# A nanobody against a Cytophagaceae nucleotidyltransferase family protein

The target is a nucleotidyltransferase family protein from Cytophagaceae: MTGLILAAGASSRLGEAKQLLVYQGQSLLERSIRLAFSVCKEVQVCLGAEVDQSIRIIEKLQKEFPTLSFVQVEHWDKGMGESLAVGLKTIDFSKDVLVLLCDLPFLTSTHLKNLTSMANPNRAIVASFQGVNSPPVLIPTSLRPLFNRWSGDQGLGKFWRQNPMLCEIIHFSDKFRDVDVPEDREYWGI

The starting nanobody, numbered sequentially rather than by an antibody scheme: EVKLVESGGGLVQPGGSLRLSCAASGFTFSKYDLGWYRQTPGKQRDLVADISRDGSTYYGDSVKGRFTISRDNTKNTVYLQMNSLKPEDTAVYYCARYDDTAFIDRVYWGQGTQVTVSS

In silico complex, binder last:
């Protein structure tokens, strides 16, 4: 199974690149990479704007994690759907893909282990945190073709709501809180 | 503050019709997808219908062909026309606004309106 971290277009509402924000002594990007390696043997990172510092972080981590790689998403500003489609094309077609965002500081390896233990060859496994559906999402190989044409700012949440036969929702008791607006930075101490 | 206020619920005979309305305030209505859910006691809320900001619609299998969702962006209102009502349609109906950003799906709820279908 390969981890796919979407870190390409996350700064417009905060005015800076989310993946570079520091929480508890580590960038959100580094935290997400280390978290993905708790359950994945390989990790791919999608990058977009202001990539120099992100590449430096990844190159440093590649010394510890040789199977860490990245791809620059040329049209990252079209939305997260573009990053998903581009990232999936870089991953061996025979691999299940664990999709992660880099702006969820509350995520733990226990969340990922619980979610991946529910792996199903015919259904995606979607995390839900007190009713908020979000990555992490485990996409089985059988469903990957559905996302080859995923583009723009097309939302996964709407897709799962309208295709309940294609997914299973795993409920966690944790409260959902991302890093998206200035108030979230204050909440997390970032 | 996001506010969704449902109305139009009530008691109706099987085969009857009701029209639900949801008056929205506290956000730019035309920029959001909206929906209707329903809930029976002891069960999770079920998706009944969605309407996107571009007007495209989705219906759950149990209501397709009987229910119609619509929106009026000038009145900041979303509607659910319910025809050919059955006893199994009895539920509390909730208006929903979707805050669907960066693959995160958060739903804001109204207070609900009761629909009861019985003889």
């Amino acid at each position: 199974m390969t981890g796919l971290i979407l870190a390409a277009g996350a700064s417009s509402r905060l005015g800076e690149a989310k993946q570079l924000l520091v929480y508890q002594g580590q960038s959100l990007l580094e935290r997400s990479i280390r978290l993905a390696f708790s359950v994945c043997k390989e990790v791919q990172v999608c990058l977009g704007a202001e990539v120099d510092q992100s590449i430096r972080i990844i190159e440093k981590l590649q010394k510890e994690f040789p199977t860490l790689s990245f791809v620059q998403v040329e049209h990252w500003d079209k939305g997260m759907g573009e990053s998903l489609a581009v990232g999936l094309k870089t991953i061996d077609f025979s691999k299940d893909v664990l999709v992660l965002l880099c702006d969820l500081p509350f995520l733990t390896s226990t969340h990922l282990k619980n979610l991946t233990s529910m792996a199903n060859p015919n259904r995606a496994i979607v995390a839900s945190f007190q009713g908020v559906n979000s990555p992490p999402v485990l996409i089985p190989t059988s469903l990957r073709p559905l996302f080859n044409r995923w583009s723009g700012d097309q939302g996964l949440g709407k897709f799962w709501r309208q295709n309940p036969m294609l997914c299973e929702i795993i409920h966690f008791s944790d409260k959902f809180r991302d890093v998206d607006v200035p108030e979230d930075r204050e909440y997390w101490g970032i | 503050e996001v506010k969704l206020v449902e109305s139009g619920g009530g008691l109706v005979q099987p085969g009857g019709s009701l029209r639900l309305s949801c008056a929205a305030s506290g956000f730019t209505f035309s920029k959001y997808d909206l929906g209707w859910y329903r809930q029976t006691p002891g069960k999770q809320r079920d998706l009944v219908a969605d309407i996107s900001r571009d007007g495209s619609t989705y219906y759950g299998d149990s209501v397709k062909g009987r229910f119609t969702i619509s929106r009026d962006n000038t009145k900041n209102t979303v509607y659910l026309q319910m025809n050919s009502l059955k006893p199994e349609d009895t539920a509390v109906y909730y208006c929903a606004r979707y805050d669907d950003t960066a693959f995160i799906d958060r739903v804001y709820w109204g207070q609900g309106t009761q629909v009861t279908v019985s003889s």

All structures and binding effects here are computed, not measured.

## CDR2 and CDR3

With the binder mutations Tyr58 to Thr, Asp100 to His and Ile104 to Arg, predicted binding comes out far weaker than for the parent sequence, the best design so far. In the parent, Tyr58 in CDR2 and Asp100 in CDR3 hydrogen-bond to the target backbone at Gln162 and Lys158 respectively, while Ile104 rests against target Leu101 and Phe176. The mutant cannot be placed reliably. A charge beside those nonpolar residues could be costly, but any of the mutations may be responsible.

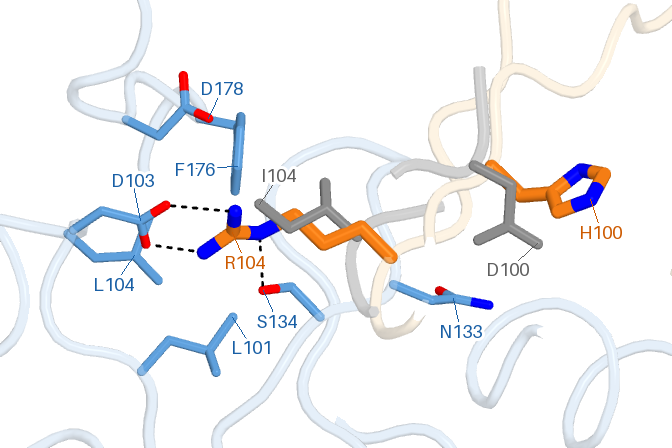
Ile104 to Arg and Asp100 to His, with target Leu101 and Phe176; old side chains are gray, new ones orange and target residues blue. Each close-up shows one of several predicted models, with close polar atoms joined by dashes; the text follows the consensus of the predictions, so the two can differ.

As a variant of the parent sequence, the mutant with Tyr58 to Leu, Tyr98 to Gln and Thr101 to Lys is a weaker predicted binder. Leu58 still touches target Gln162 but cannot make the hydrogen bond, and Gln98 stays against target Arg161. Position 101 has no persistent contact either way, so I suspect the loss of one or both tyrosines.

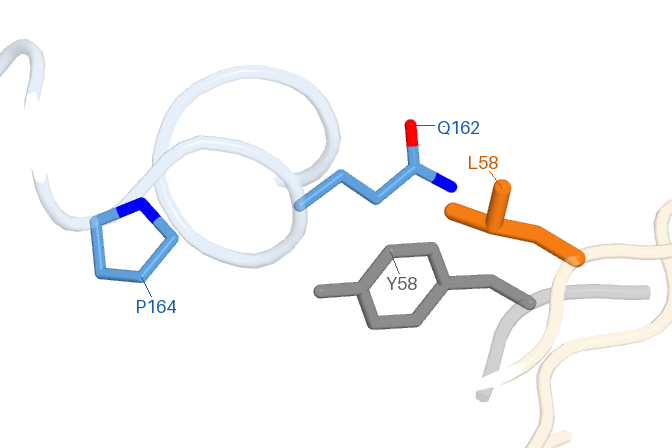
Tyr58 to Leu, beside target Gln162 and Pro164.

Here's what Ile104 to Trp does to this binder: it sharply lowers predicted affinity. Isoleucine fits against target Leu101 and Phe176, whereas tryptophan yields no dependable complex. Hydrophobicity alone is evidently not enough, and the indole is probably too bulky.

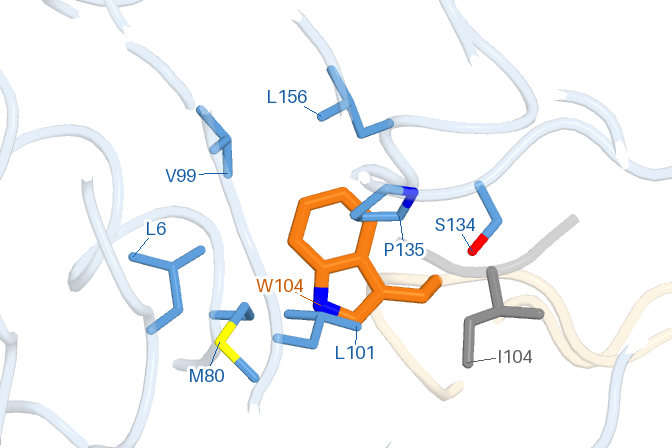
Ile104 to Trp, with target Met80, Leu101, Ser134 and Pro135.

In the Ser56 to Tyr mutant, predicted binding is diminished. The serine only grazes target Lys158, and the tyrosine finds no steady partner. Nearby binder Ser52 also loses its hydrogen bond to that lysine, so the ring may disturb its neighbours while adding nothing.

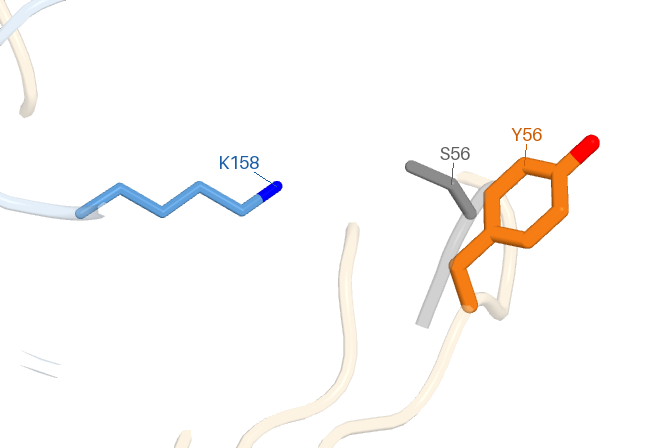
Ser56 to Tyr, near target Lys158.

Under Asp50 to Leu and Phe103 to Asn, modelled binding is far worse. Asp50 only brushes target Arg161 and Gln162, but Phe103 sits in a hydrophobic pocket formed by target Leu6, Met80, Gly81, Leu84, Pro135 and Leu156. The mutant has no trustworthy placement. A small polar amide is a poor match for that pocket, which makes Asn103 the likelier cause.

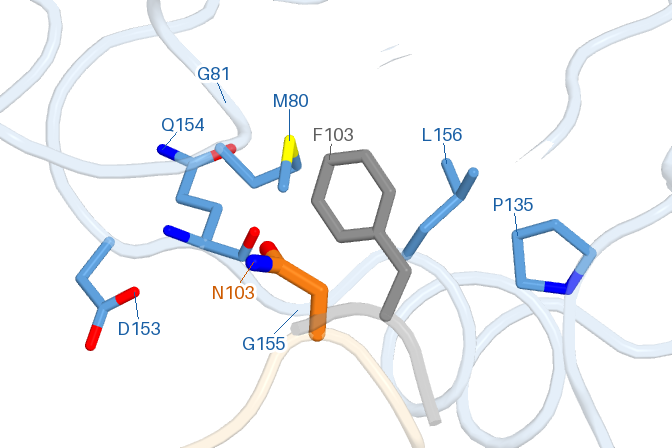
Phe103 to Asn, with target Met80, Gly81, Pro135 and Leu156.

With Tyr58 to Leu alone, predicted binding comes out weaker than for the parent sequence. Leucine keeps the contact with target Gln162 but drops the backbone hydrogen bond. Binder Leu47 also leaves target Arg161, although binder Asp100 now leans on target Lys158. A branched aliphatic group probably suits this surface less well than a flat ring.

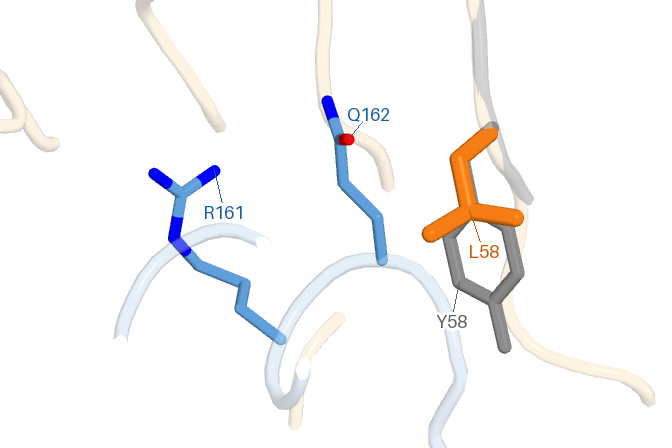
Tyr58 to Leu beside target Arg161 and Gln162, with the old binder superimposed on the new pose.

## Around target Arg161 and the Val132 strand

As a variant of the parent sequence, the mutant with Asp33 to Asn, Tyr98 to Trp and Arg106 to Leu is a much weaker predicted binder. In the parent, Asp33 in CDR1 scarcely reaches target Lys158, Tyr98 lies against target Arg161, and Arg106 against target Val132. No reliable complex emerges, so the contacts cannot tell us which mutation hurts.

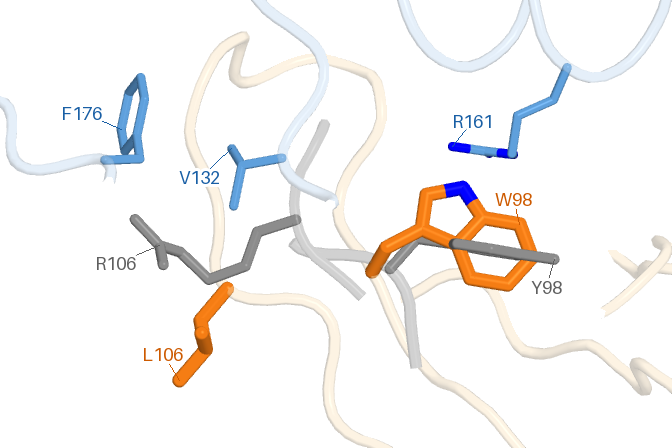
Arg106 to Leu and Tyr98 to Trp, superimposed on the parent's pose, with target Val132, Arg161 and Phe176.

Here's what Asp50 to His, Tyr98 to Ile and Asp105 to Ser do together: they greatly lower computed affinity. Asp105 pairs its backbone with that of target Asn133, touches target Gly157 and forms a salt bridge with target Arg161. The mutant's position is uncertain, but removing carboxylates and an aromatic ring from around that arginine plausibly deprives it of good partners.

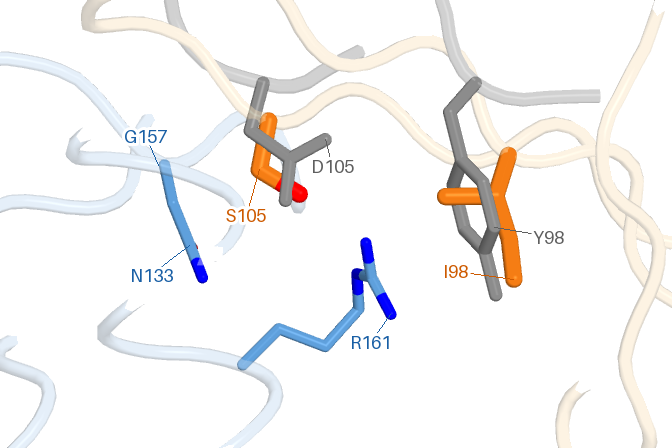
Asp105 to Ser and Tyr98 to Ile, with target Asn133, Gly157 and Arg161.

## The target's Met80 pocket and its surroundings

In the mutant with Tyr58 to Phe, Ala102 to Phe and Val107 to Thr, predicted binding is enhanced, and this becomes the parent sequence. Ala102 touches only target Met80. Phe102 also reaches target Gly81, Leu84, Trp150 and Leu156, and makes a backbone hydrogen bond with the last of these. Binder Phe103 trades target Gly81 and Leu84 for Val99 and Leu101, while binder Ile104 trades target Leu101 for Ser134.

Phe58 stays on target Gln162 without the hydrogen bond, and position 107 remains out of steady contact. Fuller packing by Phe102 is the likeliest explanation, though it is not tested alone.

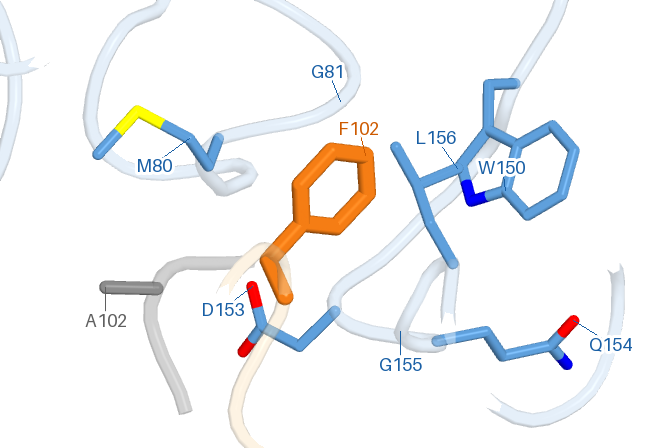
Ala102 to Phe, with target Met80, Gly81, Trp150 and Leu156.

Under Phe103 to Thr and Asp105 to Val, predicted binding is far worse. Thr103 keeps target Leu101 and Pro135 but loses Leu6, Met80, Val99 and Leu156. Val105 retains the backbone bond to target Asn133, though it carries no charge. An underfilled pocket seems the main problem, and a new salt bridge from binder Asp50 to target Arg161 does not compensate.

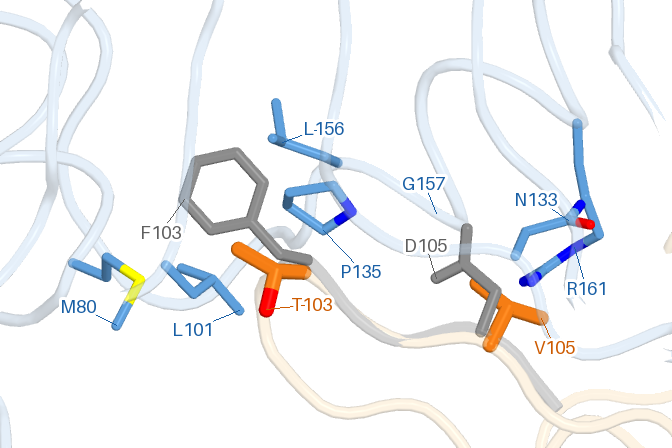
Phe103 to Thr and Asp105 to Val, with target Met80, Leu101, Asn133 and Pro135.

As a variant of the parent sequence, Tyr98 to Phe with Arg106 to Gln is a stronger predicted binder, and both mutations are carried forward. Phe98 lies against target Arg161 as the tyrosine does, so the hydroxyl looks dispensable. Gln106 keeps target Val132 but gives up Phe176, and binder Phe103 regains target Leu84. These small shifts do not clearly explain the gain.

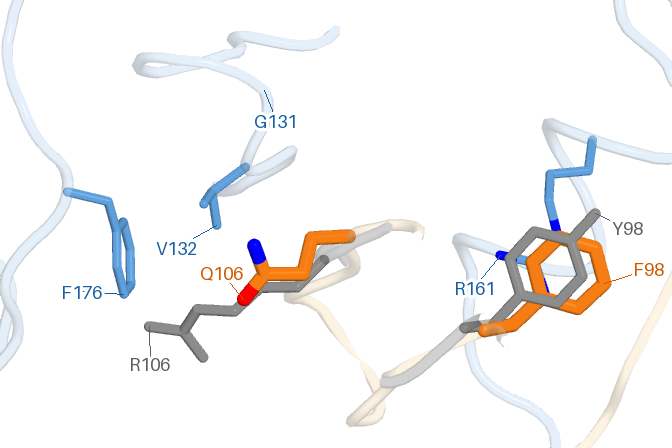
Arg106 to Gln and Tyr98 to Phe, with target Val132, Arg161 and Phe176.

Here's what Phe58 to Ile, Phe98 to Ile and Asp100 to Thr do: they lower predicted affinity steeply. In the parent, the rings lie against target Gln162 and Arg161, and Asp100 now forms a salt bridge with that arginine. The mutant cannot be positioned with confidence. Losing the flat rings, the charge or both could account for that.

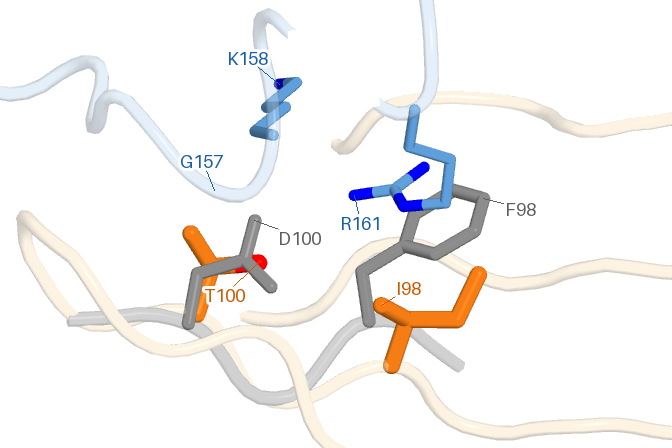
Asp100 to Thr and Phe98 to Ile, with target Gly157, Lys158 and Arg161.

With Asp50 to Gln, Phe103 to Ile and Asp105 to His, modelled binding comes out far weaker than for the parent sequence. Ile103 is hydrophobic but falls short of target Leu6, Leu84 and Val99. His105 keeps the bonds to target Asn133 and adds contact with Trp160, while position 50 switches its hydrogen bond from target Gln162 to Arg161. Poorer pocket filling and less negative charge near that arginine may both contribute.

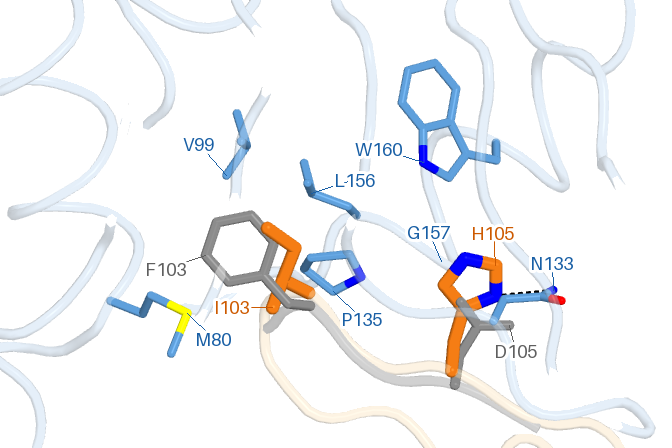
Phe103 to Ile and Asp105 to His, with target Met80, Val99, Asn133 and Trp160.

In the mutant with Ser52 to Asn and Phe103 to Tyr, predicted binding is greatly diminished. Both gain hydrogen bonds, Asn52 to target Lys158 and Tyr103 to the backbone of target Met80. However, Tyr103 loses target Leu84 and Val99, and binder Asp105 loses its side-chain bond to target Asn133. Burying a hydroxyl may cost more than its bond repays, though Asn52 could share the blame.

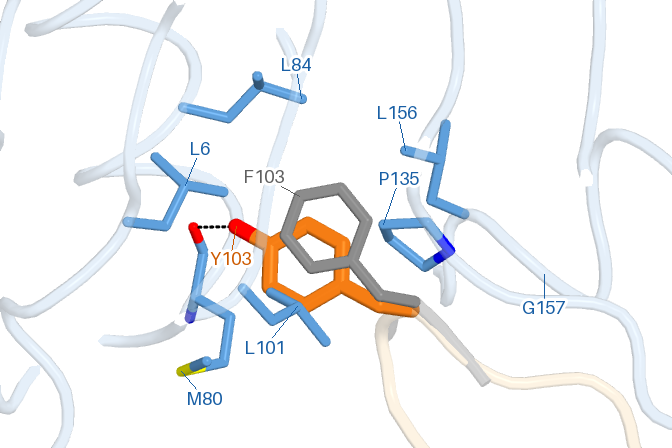
Phe103 to Tyr, with target Leu6, Met80, Leu84 and Leu101.

## CDR3 from target Ser134 to Leu156

Under Ile104 to Gln, predicted binding is better, and the mutation joins the parent sequence. Glutamine keeps the contacts with target Ser134 and Phe176, adds Val132 and hydrogen-bonds to Ser134. Binder Phe103 loses target Leu84 and Val99, so those contacts appear negotiable. Unlike tryptophan, a slim amide probably fits this partly polar edge while satisfying the serine.

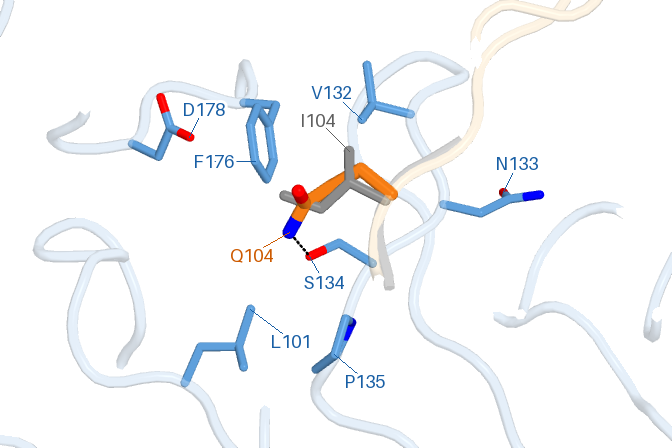
Ile104 to Gln, with target Val132, Ser134 and Phe176.

With Phe58 to Pro, Phe102 to Thr and Asp105 to Asn, predicted binding comes out far weaker than for the parent sequence. Pro58 lets go of target Gln162. Thr102 keeps the backbone bond to target Leu156, but its packing shrinks to Met80 alone. Asn105 holds target Asn133 but loses the salt bridge to Arg161. New salt bridges from binder Asp33 and Asp50 to that arginine apparently cannot offset these combined losses.

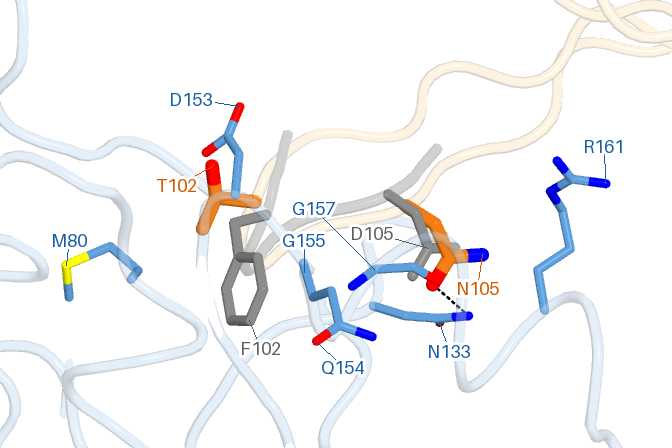
Phe102 to Thr and Asp105 to Asn, with target Met80, Asn133 and Arg161.

## The whole interface

The best design carries Tyr58 to Phe, Tyr98 to Phe, Ala102 to Phe, Ile104 to Gln, Arg106 to Gln and Val107 to Thr. It is predicted to bind far better than the start, with a confidently modelled interface.

Its sequence is: EVKLVESGGGLVQPGGSLRLSCAASGFTFSKYDLGWYRQTPGKQRDLVADISRDGSTFYGDSVKGRFTISRDNTKNTVYLQMNSLKPEDTAVYYCARFDDTFFQDQTYWGQGTQVTVSS

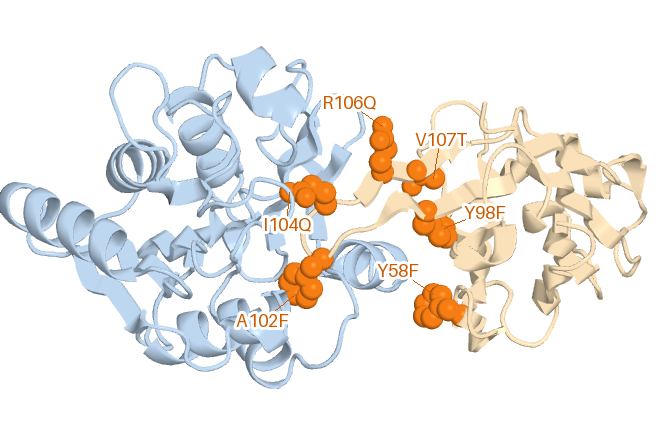
The final complex, with the target pale blue, the binder pale orange and side chains that differ from the start as orange spheres.

The predictions favor an interface carried by CDR3. Phenylalanines at binder positions 102 and 103 fill the hydrophobic site around target Met80, and a slender polar Gln104 meets target Ser134. Binder Asp105 pairs with target Asn133 and, with binder Asp100 and Phe98, offers target Arg161 negative charge and an aromatic face. At the edges, the favored design places an aromatic residue 58 against target Gln162 and a neutral Gln106 against target Val132.

The predictions disfavor tryptophan at binder position 104, leucine at 58 and tyrosine at 56. Less certainly, since the evidence comes from combined mutations, they also argue against shrinking 102 or 103, making 103 polar, or removing the ring at 98 and the acids near target Arg161.